Biochemist: The target is a quercetin dioxygenase-like cupin family protein from Pseudomonadota.

Target sequence: MNLALGREARTGLALVVAVAAAALLWQPWSRPWVQLAESPAGATASARPATEVKRLSCEPLADMPGKVVTTLQVDFPPNGYSPAHRHPGAVTAIVLSGQVRSQMQGLPAQTYSAGQTWFEPSRELHLFAENPSASEPARLLAVIVSDEHCGPLVIPEPAADHRH

Starting minibinder sequence: QFELDEENLDEQVKEYFELILEDAGKEKNDEPAEAFEDFLIYEVKSGKDSAAEAQAVLEYMLEAAKAAKGKDKDNFFAKFAF

The predicted pose of the binder on its target:
Amino acid sequence: MNLALGREARTGLALVVAVAAAALLWQPWSRPWVQLAESPAGATASARPATEVKRLSCEPLADMPGKVVTTLQVDFPPNGYSPAHRHPGAVTAIVLSGQVRSQMQGLPAQTYSAGQTWFEPSRELHLFAENPSASEPARLLAVIVSDEHCGPLVIPEPAADHRH
Amino acid sequence: QFELDEENLDEQVKEYFELILEDAGKEKNDEPAEAFEDFLIYEVKSGKDSAAEAQAVLEYMLEAAKAAKGKDKDNFFAKFAF
Repeated sequence: MNLALGREARTGLALVVAVAAAALLWQPWSRPWVQLAESPAGATASARPATEVKRLSCEPLADMPGKVVTTLQVDFPPNGYSPAHRHPGAVTAIVLSGQVRSQMQGLPAQTYSAGQTWFEPSRELHLFAENPSASEPARLLAVIVSDEHCGPLVIPEPAADHRH
Repeated sequence: QFELDEENLDEQVKEYFELILEDAGKEKNDEPAEAFEDFLIYEVKSGKDSAAEAQAVLEYMLEAAKAAKGKDKDNFFAKFAF
């Protein structure tokens, strides 16, 4: 008579261990990681992720009627890239985290870290901005003074984008 | 080639955006697209951009919409935000 719960406990324990081992269903989680790591590397020549932009504020400038100041949060995913463009107003860009590599026409490319800034004169050509990290995101604030519109603040310049 | 004309600018820009939205899988009343449409028209009418510059932007956006896949389609206007 094997009513000793030892056999049911062993069977139940073995099933619990098998379920716990099967709960290593992280295998789906590890697959996304492998694909993500390979995707940025495989896409460096053909396609890079776009930035993600959030408008944080847009305020009229009482002392400059007809102008607003807009603050954008710009997120660069790993390997993120912003192609050649201009802005309809002057920009101060302030890196909040990670690194952003940026080049204005007529200047050398530079890499900016948290707390560092660059300036974009109104309508000057921004050749590119990029996150040089394949693994870490970057974030910046863009503070833009423009005509009284809290709308689009980018003028694409694809003819100047020889990186793309 | 589709050439913008300042007399018909509003209608021609709208026609371009209808094609861009269709290729990007967006609804006709997409608010970010309407904002871009209005912005490009303003830039030309105010003399801050030429019609040729606006046309180059529209052509680029149309080609980008045709090429967009997955997340790039879902957030199509994000690549033109900064």

Structural biologist: The structures and outcomes here all come from computation, not from measurements of binding.

Biochemist: What does Tyr60Met do to the starting binder?

Structural biologist: It makes a poorer predicted binder. Tyr60, in helix 3, rests against the target's Pro156 and Pro158, and with methionine no reliable pose emerges. Aromatic rings stack well on prolines, which a flexible chain may fail to mimic. The starting design remains the parent, the one we build on.

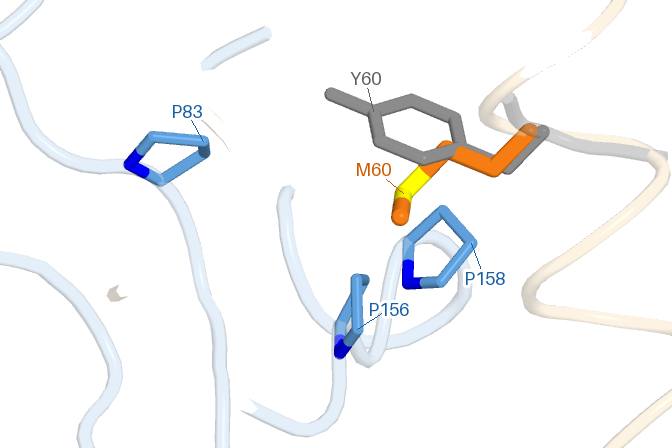
Tyr60Met is laid onto the parent's pose near target Pro83, Pro156 and Pro158, with the old side chain gray, the new one orange and target residues blue. Dashes in these pictures mark polar contacts in a single prediction; the text counts only contacts that most of the models share.

Biochemist: And Asp49Met, in the loop after helix 2?

Structural biologist: That variant is a better predicted binder and becomes the parent. Asp49 forms a salt bridge with target Arg123, whereas methionine lies against target Ile155. The binder's Phe82 also picks up target Leu72. The added nonpolar contact seems to outweigh the lost charge pair.

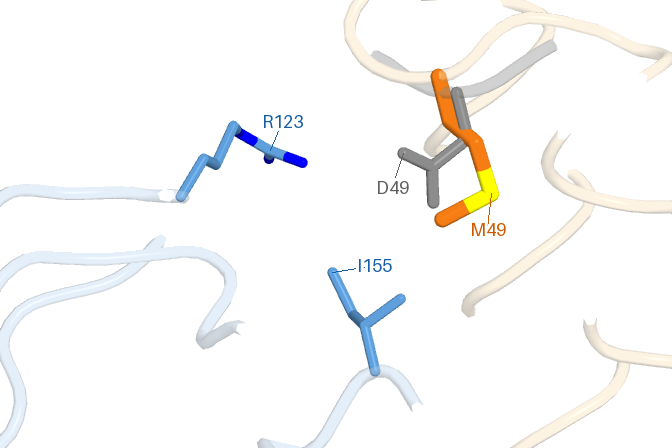
Asp49Met is shown with target Arg123 and Ile155.

Biochemist: How does Phe39Asn fare?

Structural biologist: It is a far poorer predicted binder. From helix 2, Phe39 touches the target's Pro88, Pro152 and Ile155. Small, polar asparagine probably cannot cover that hydrophobic patch, and the binder can no longer be placed with confidence.

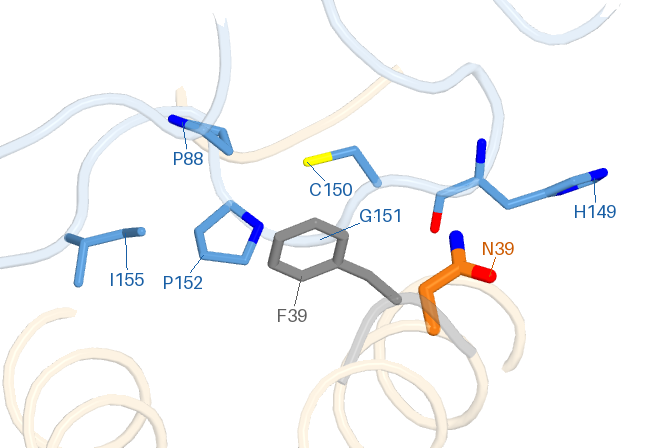
Phe39Asn appears with target residues including Pro88, Pro152 and Ile155.

Biochemist: What about Val57Ala, in helix 3?

Structural biologist: The result is a poorer predicted binder, so valine stays. Val57 meets target Pro156, while alanine makes no lasting contact and the pose shifts. A lone methyl group is probably too short to reach the proline.

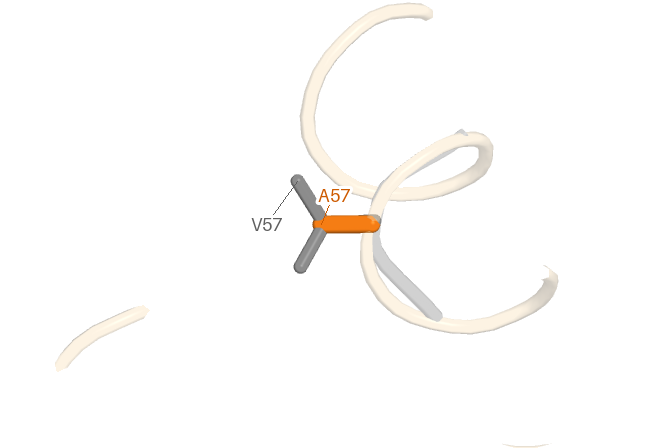
Val57Ala is shown with the parent laid onto the new pose and no target residue near enough to draw.

Biochemist: What happens with Phe82Leu, at the binder's C terminus?

Structural biologist: Predicted binding is about the same. In the parent, Phe82 touches target Val53 and Leu72. Leucine instead meets target Val74 and His87, with a backbone hydrogen bond to target Ser82. This region appears to accept either hydrophobic side chain, and the parent keeps phenylalanine.

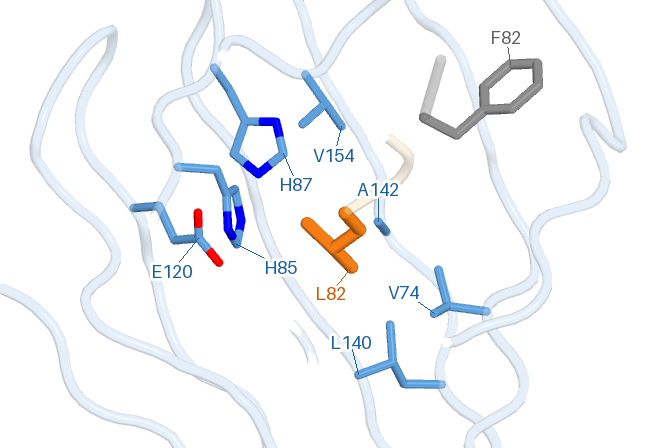
Phe82Leu is shown near target Val74, His87 and Ala142, with the parent laid onto the new pose.

Biochemist: And Glu43Arg, in helix 2?

Structural biologist: This is a much poorer predicted binder. Glu43 makes a salt bridge with target Arg123, and the variant has no dependable pose. The likely reason is that reversing the charge turns attraction into repulsion.

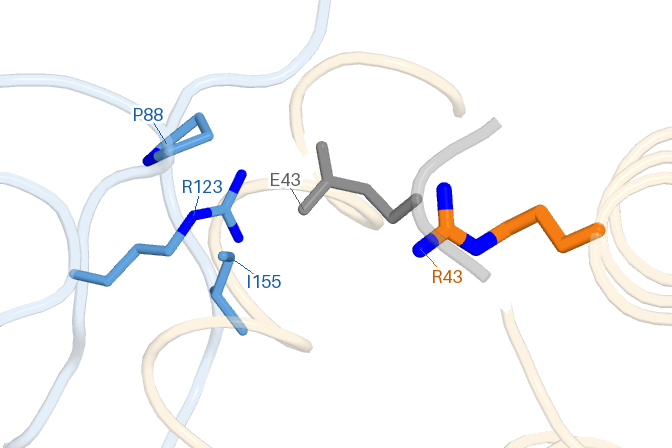
Glu43Arg is laid onto the parent's pose beside target Pro88, Arg123 and Ile155.

Biochemist: What comes of Phe36Trp, on the same helix?

Structural biologist: A better predicted binder, which becomes the parent with Met49 retained. Both rings sit against target Pro152, but the pose shifts. The binder's Phe82 leaves target Leu72, touches target Val154 and gains backbone hydrogen bonds to target Thr51 and Ser82. The benefit could come from the broader ring, the reseated terminus or both.

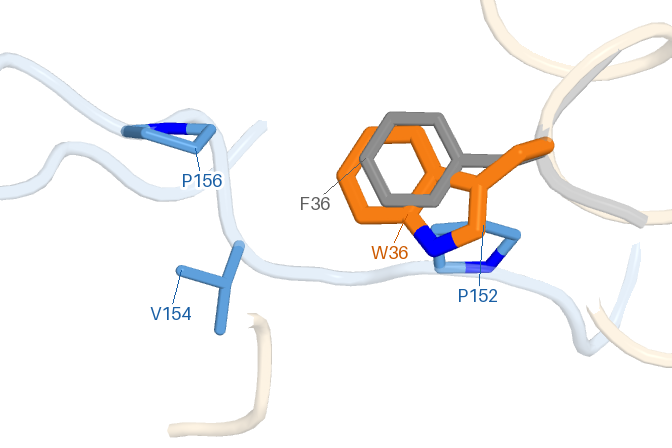
Phe36Trp is shown with target Pro152, Val154 and Pro156, with the parent laid onto the new pose.

Biochemist: How does Phe39Ser compare with that parent?

Structural biologist: It is a far poorer predicted binder, with no convincing pose. Serine offers a small hydroxyl where the ring spans target Pro88, Pro152 and Ile155. As with asparagine, lost nonpolar surface is the probable cause.

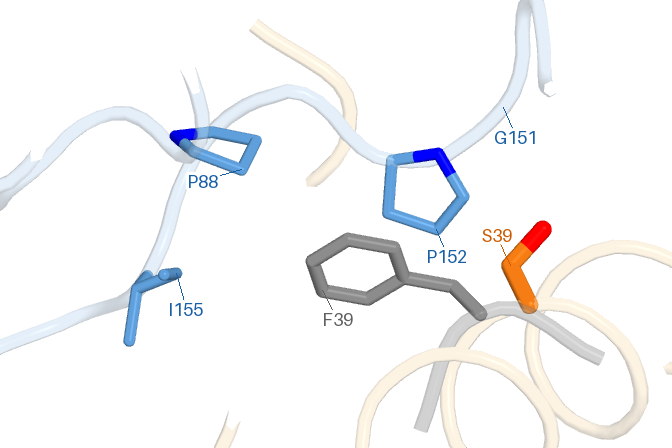
Phe39Ser is drawn with target Pro88, Gly151, Pro152 and Ile155.

Biochemist: What about Glu15Leu, in helix 1?

Structural biologist: It is a comparable predicted binder and is not kept. Neither side chain holds a steady contact with the target. The pose shifts and the binder's Lys48 gains a backbone hydrogen bond to target Arg123, without evident benefit.

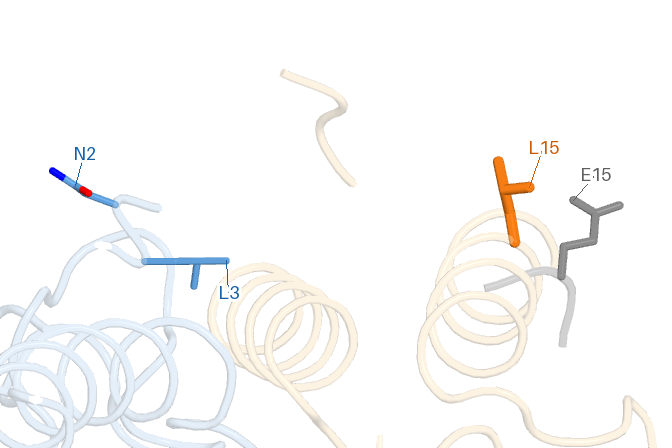
Glu15Leu appears with target Asn2 and Leu3.

Biochemist: And Glu22Lys?

Structural biologist: Predicted binding hardly changes, so the parent stands. The pose moves, but this helix 1 position has no consistent partner on the target with either charge, which may be why the reversal is tolerated.

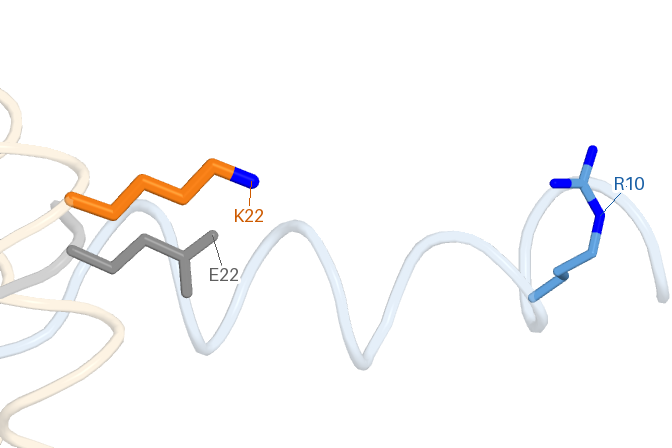
Glu22Lys is shown with target Arg10.

Biochemist: What does its neighbor Asp23Ala do?

Structural biologist: It is neither a better nor a poorer predicted binder, and is set aside. Neither residue engages the target steadily. As the pose shifts, the binder's Phe82 loses its hydrogen bond to target Ser82 and its contact with target Val154, suggesting that those are dispensable.

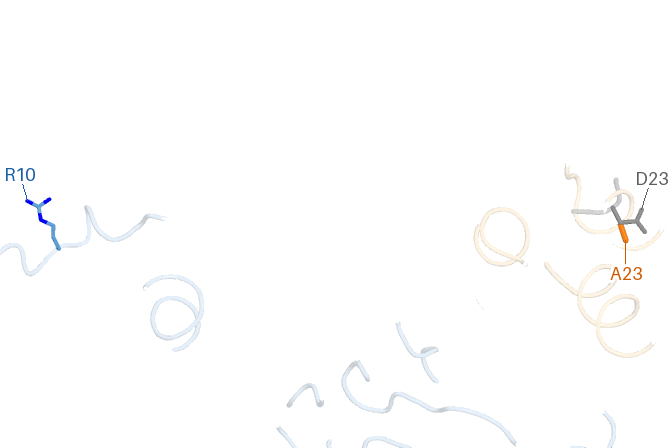
Asp23Ala is drawn with target Arg10.

Biochemist: How about Phe39Asp?

Structural biologist: That gives a far poorer predicted binder, with no trustworthy pose. The ring's contacts with target Pro88, Pro152 and Ile155 are nonpolar, and burying a carboxylate there would be costly. Since neutral asparagine and serine also fare badly, losing the ring is the likelier common cause.

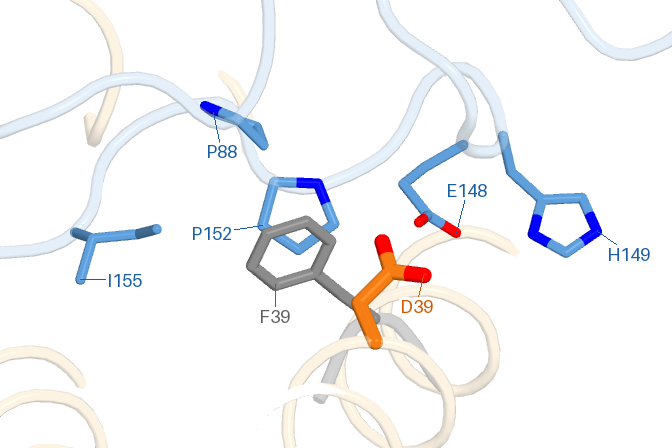
Phe39Asp appears with target residues including Pro88, Glu148, Pro152 and Ile155.

Biochemist: And Ala67Met, in helix 3?

Structural biologist: Variant and parent are similar predicted binders, so alanine stays. The pose shifts, but even the longer methionine finds no stable contact with the target.

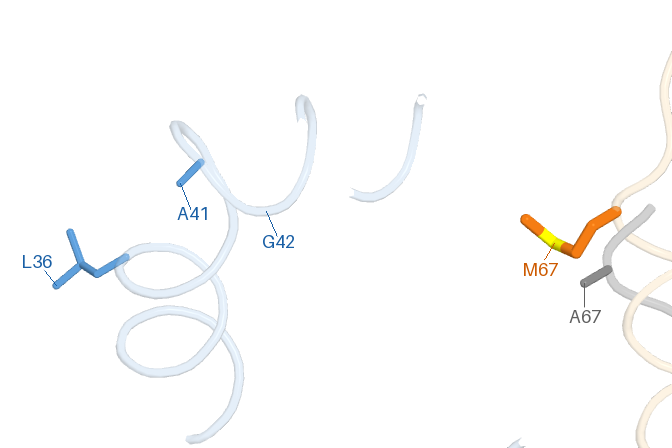
Ala67Met is shown with target Leu36, Ala41 and Gly42.

Biochemist: What does Tyr60Trp give?

Structural biologist: A poorer predicted binder. Tyrosine touches both Pro156 and Pro158 of the target, whereas tryptophan keeps only Pro156 and the binder adopts a different pose. Taken with the methionine variant, this suggests that tyrosine's particular shape matters more than hydrophobic bulk.

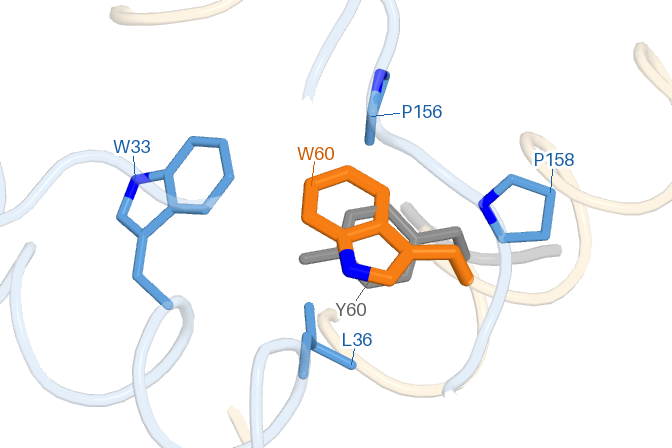
Tyr60Trp is drawn with target Trp33, Leu36, Pro156 and Pro158.

Biochemist: How does Glu43Arg fare now that the parent carries Trp36?

Structural biologist: It is again a far poorer predicted binder. The salt bridge to target Arg123 is lost, and no reliable pose is found. The preference for glutamate over arginine holds in both parents.

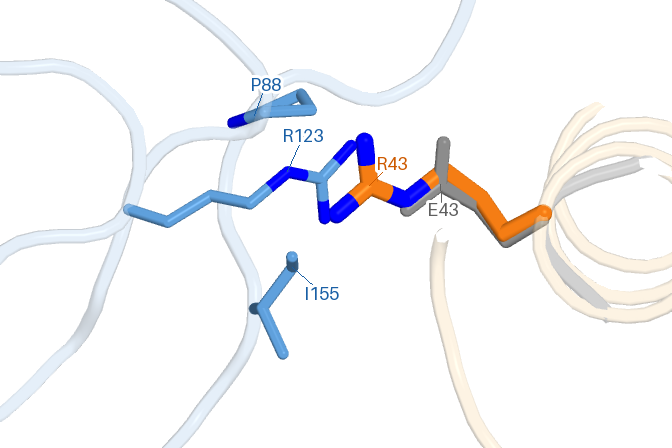
Glu43Arg is overlaid on the parent's pose with target Pro88, Arg123 and Ile155.

Biochemist: What about Ala81Lys, in the C-terminal loop?

Structural biologist: Predicted binding stays about level, and the edit is not carried forward. Alanine sits against target Val53, while lysine only grazes target Val53 and Val154. In the shifted pose, the binder's Phe82 trades its hydrogen bonds to target Thr51 and Ser82 for contact with target Leu72, and the binder's Lys48 gains a backbone hydrogen bond to target Arg123. These changes may roughly cancel.

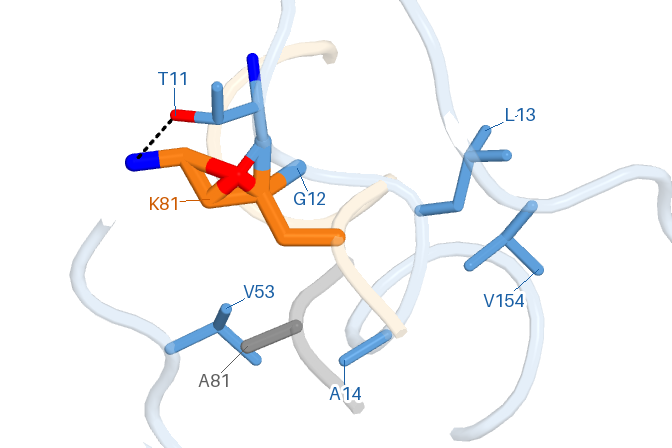
Ala81Lys appears with target residues including Val53 and Val154.

Biochemist: And Ala35Glu, in helix 2?

Structural biologist: This variant is a better predicted binder, and the edit is kept. Both alanine and glutamate lie against target Pro152. The pose shifts, but no new salt bridge or hydrogen bond appears, so the contacts do not explain the gain.

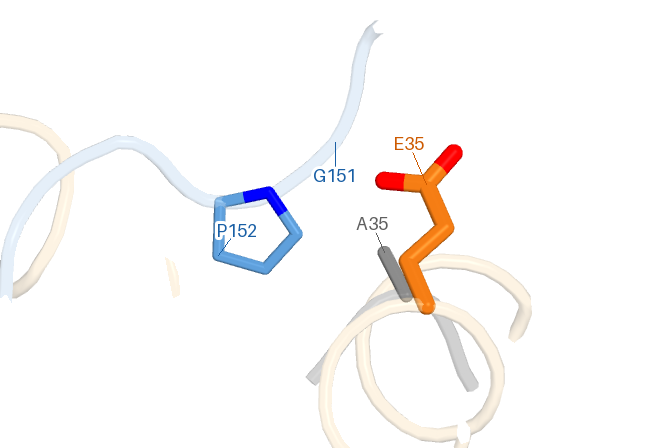
Ala35Glu is shown with target Gly151 and Pro152.

Biochemist: Which design ranks highest overall?

Structural biologist: The one carrying Ala35Glu + Phe36Trp + Asp49Met. It is a far better predicted binder than the start, and its interface is modelled with confidence.

Its sequence: QFELDEENLDEQVKEYFELILEDAGKEKNDEPAEEWEDFLIYEVKSGKMSAAEAQAVLEYMLEAAKAAKGKDKDNFFAKFAF

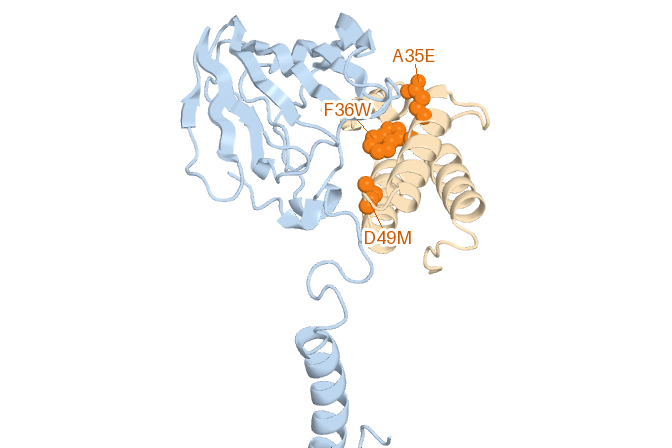
The whole complex is shown with the target pale blue, the binder pale orange and side chains that differ from the start as orange spheres.

Biochemist: So what does this target want from a binder?

Structural biologist: The predictions favor nonpolar cover for its proline-rich surface. On binder helix 2, that means Phe39 across target Pro88, Pro152 and Ile155, and tryptophan at 36 against Pro152. Glutamate at 35 is also preferred, for unclear reasons. In the following loop, methionine at 49, against target Ile155, is favored over aspartate. Helix 3 does best with Val57 on target Pro156 and Tyr60 spanning Pro156 and Pro158.

Beside that surface, the predictions favor an acidic residue at binder position 43, paired with target Arg123. The binder's Tyr42 and Lys48 make a hydrogen bond and a salt bridge, respectively, with target Asp147, though no variant tests them. Binder position 82 accepts phenylalanine or leucine, and the edits at 15, 22, 23, 67 and 81 make little difference.

The predictions weigh most heavily against small polar or acidic residues at 39 and arginine at 43. They also disfavor shortening Val57 to alanine and replacing Tyr60 with methionine or tryptophan.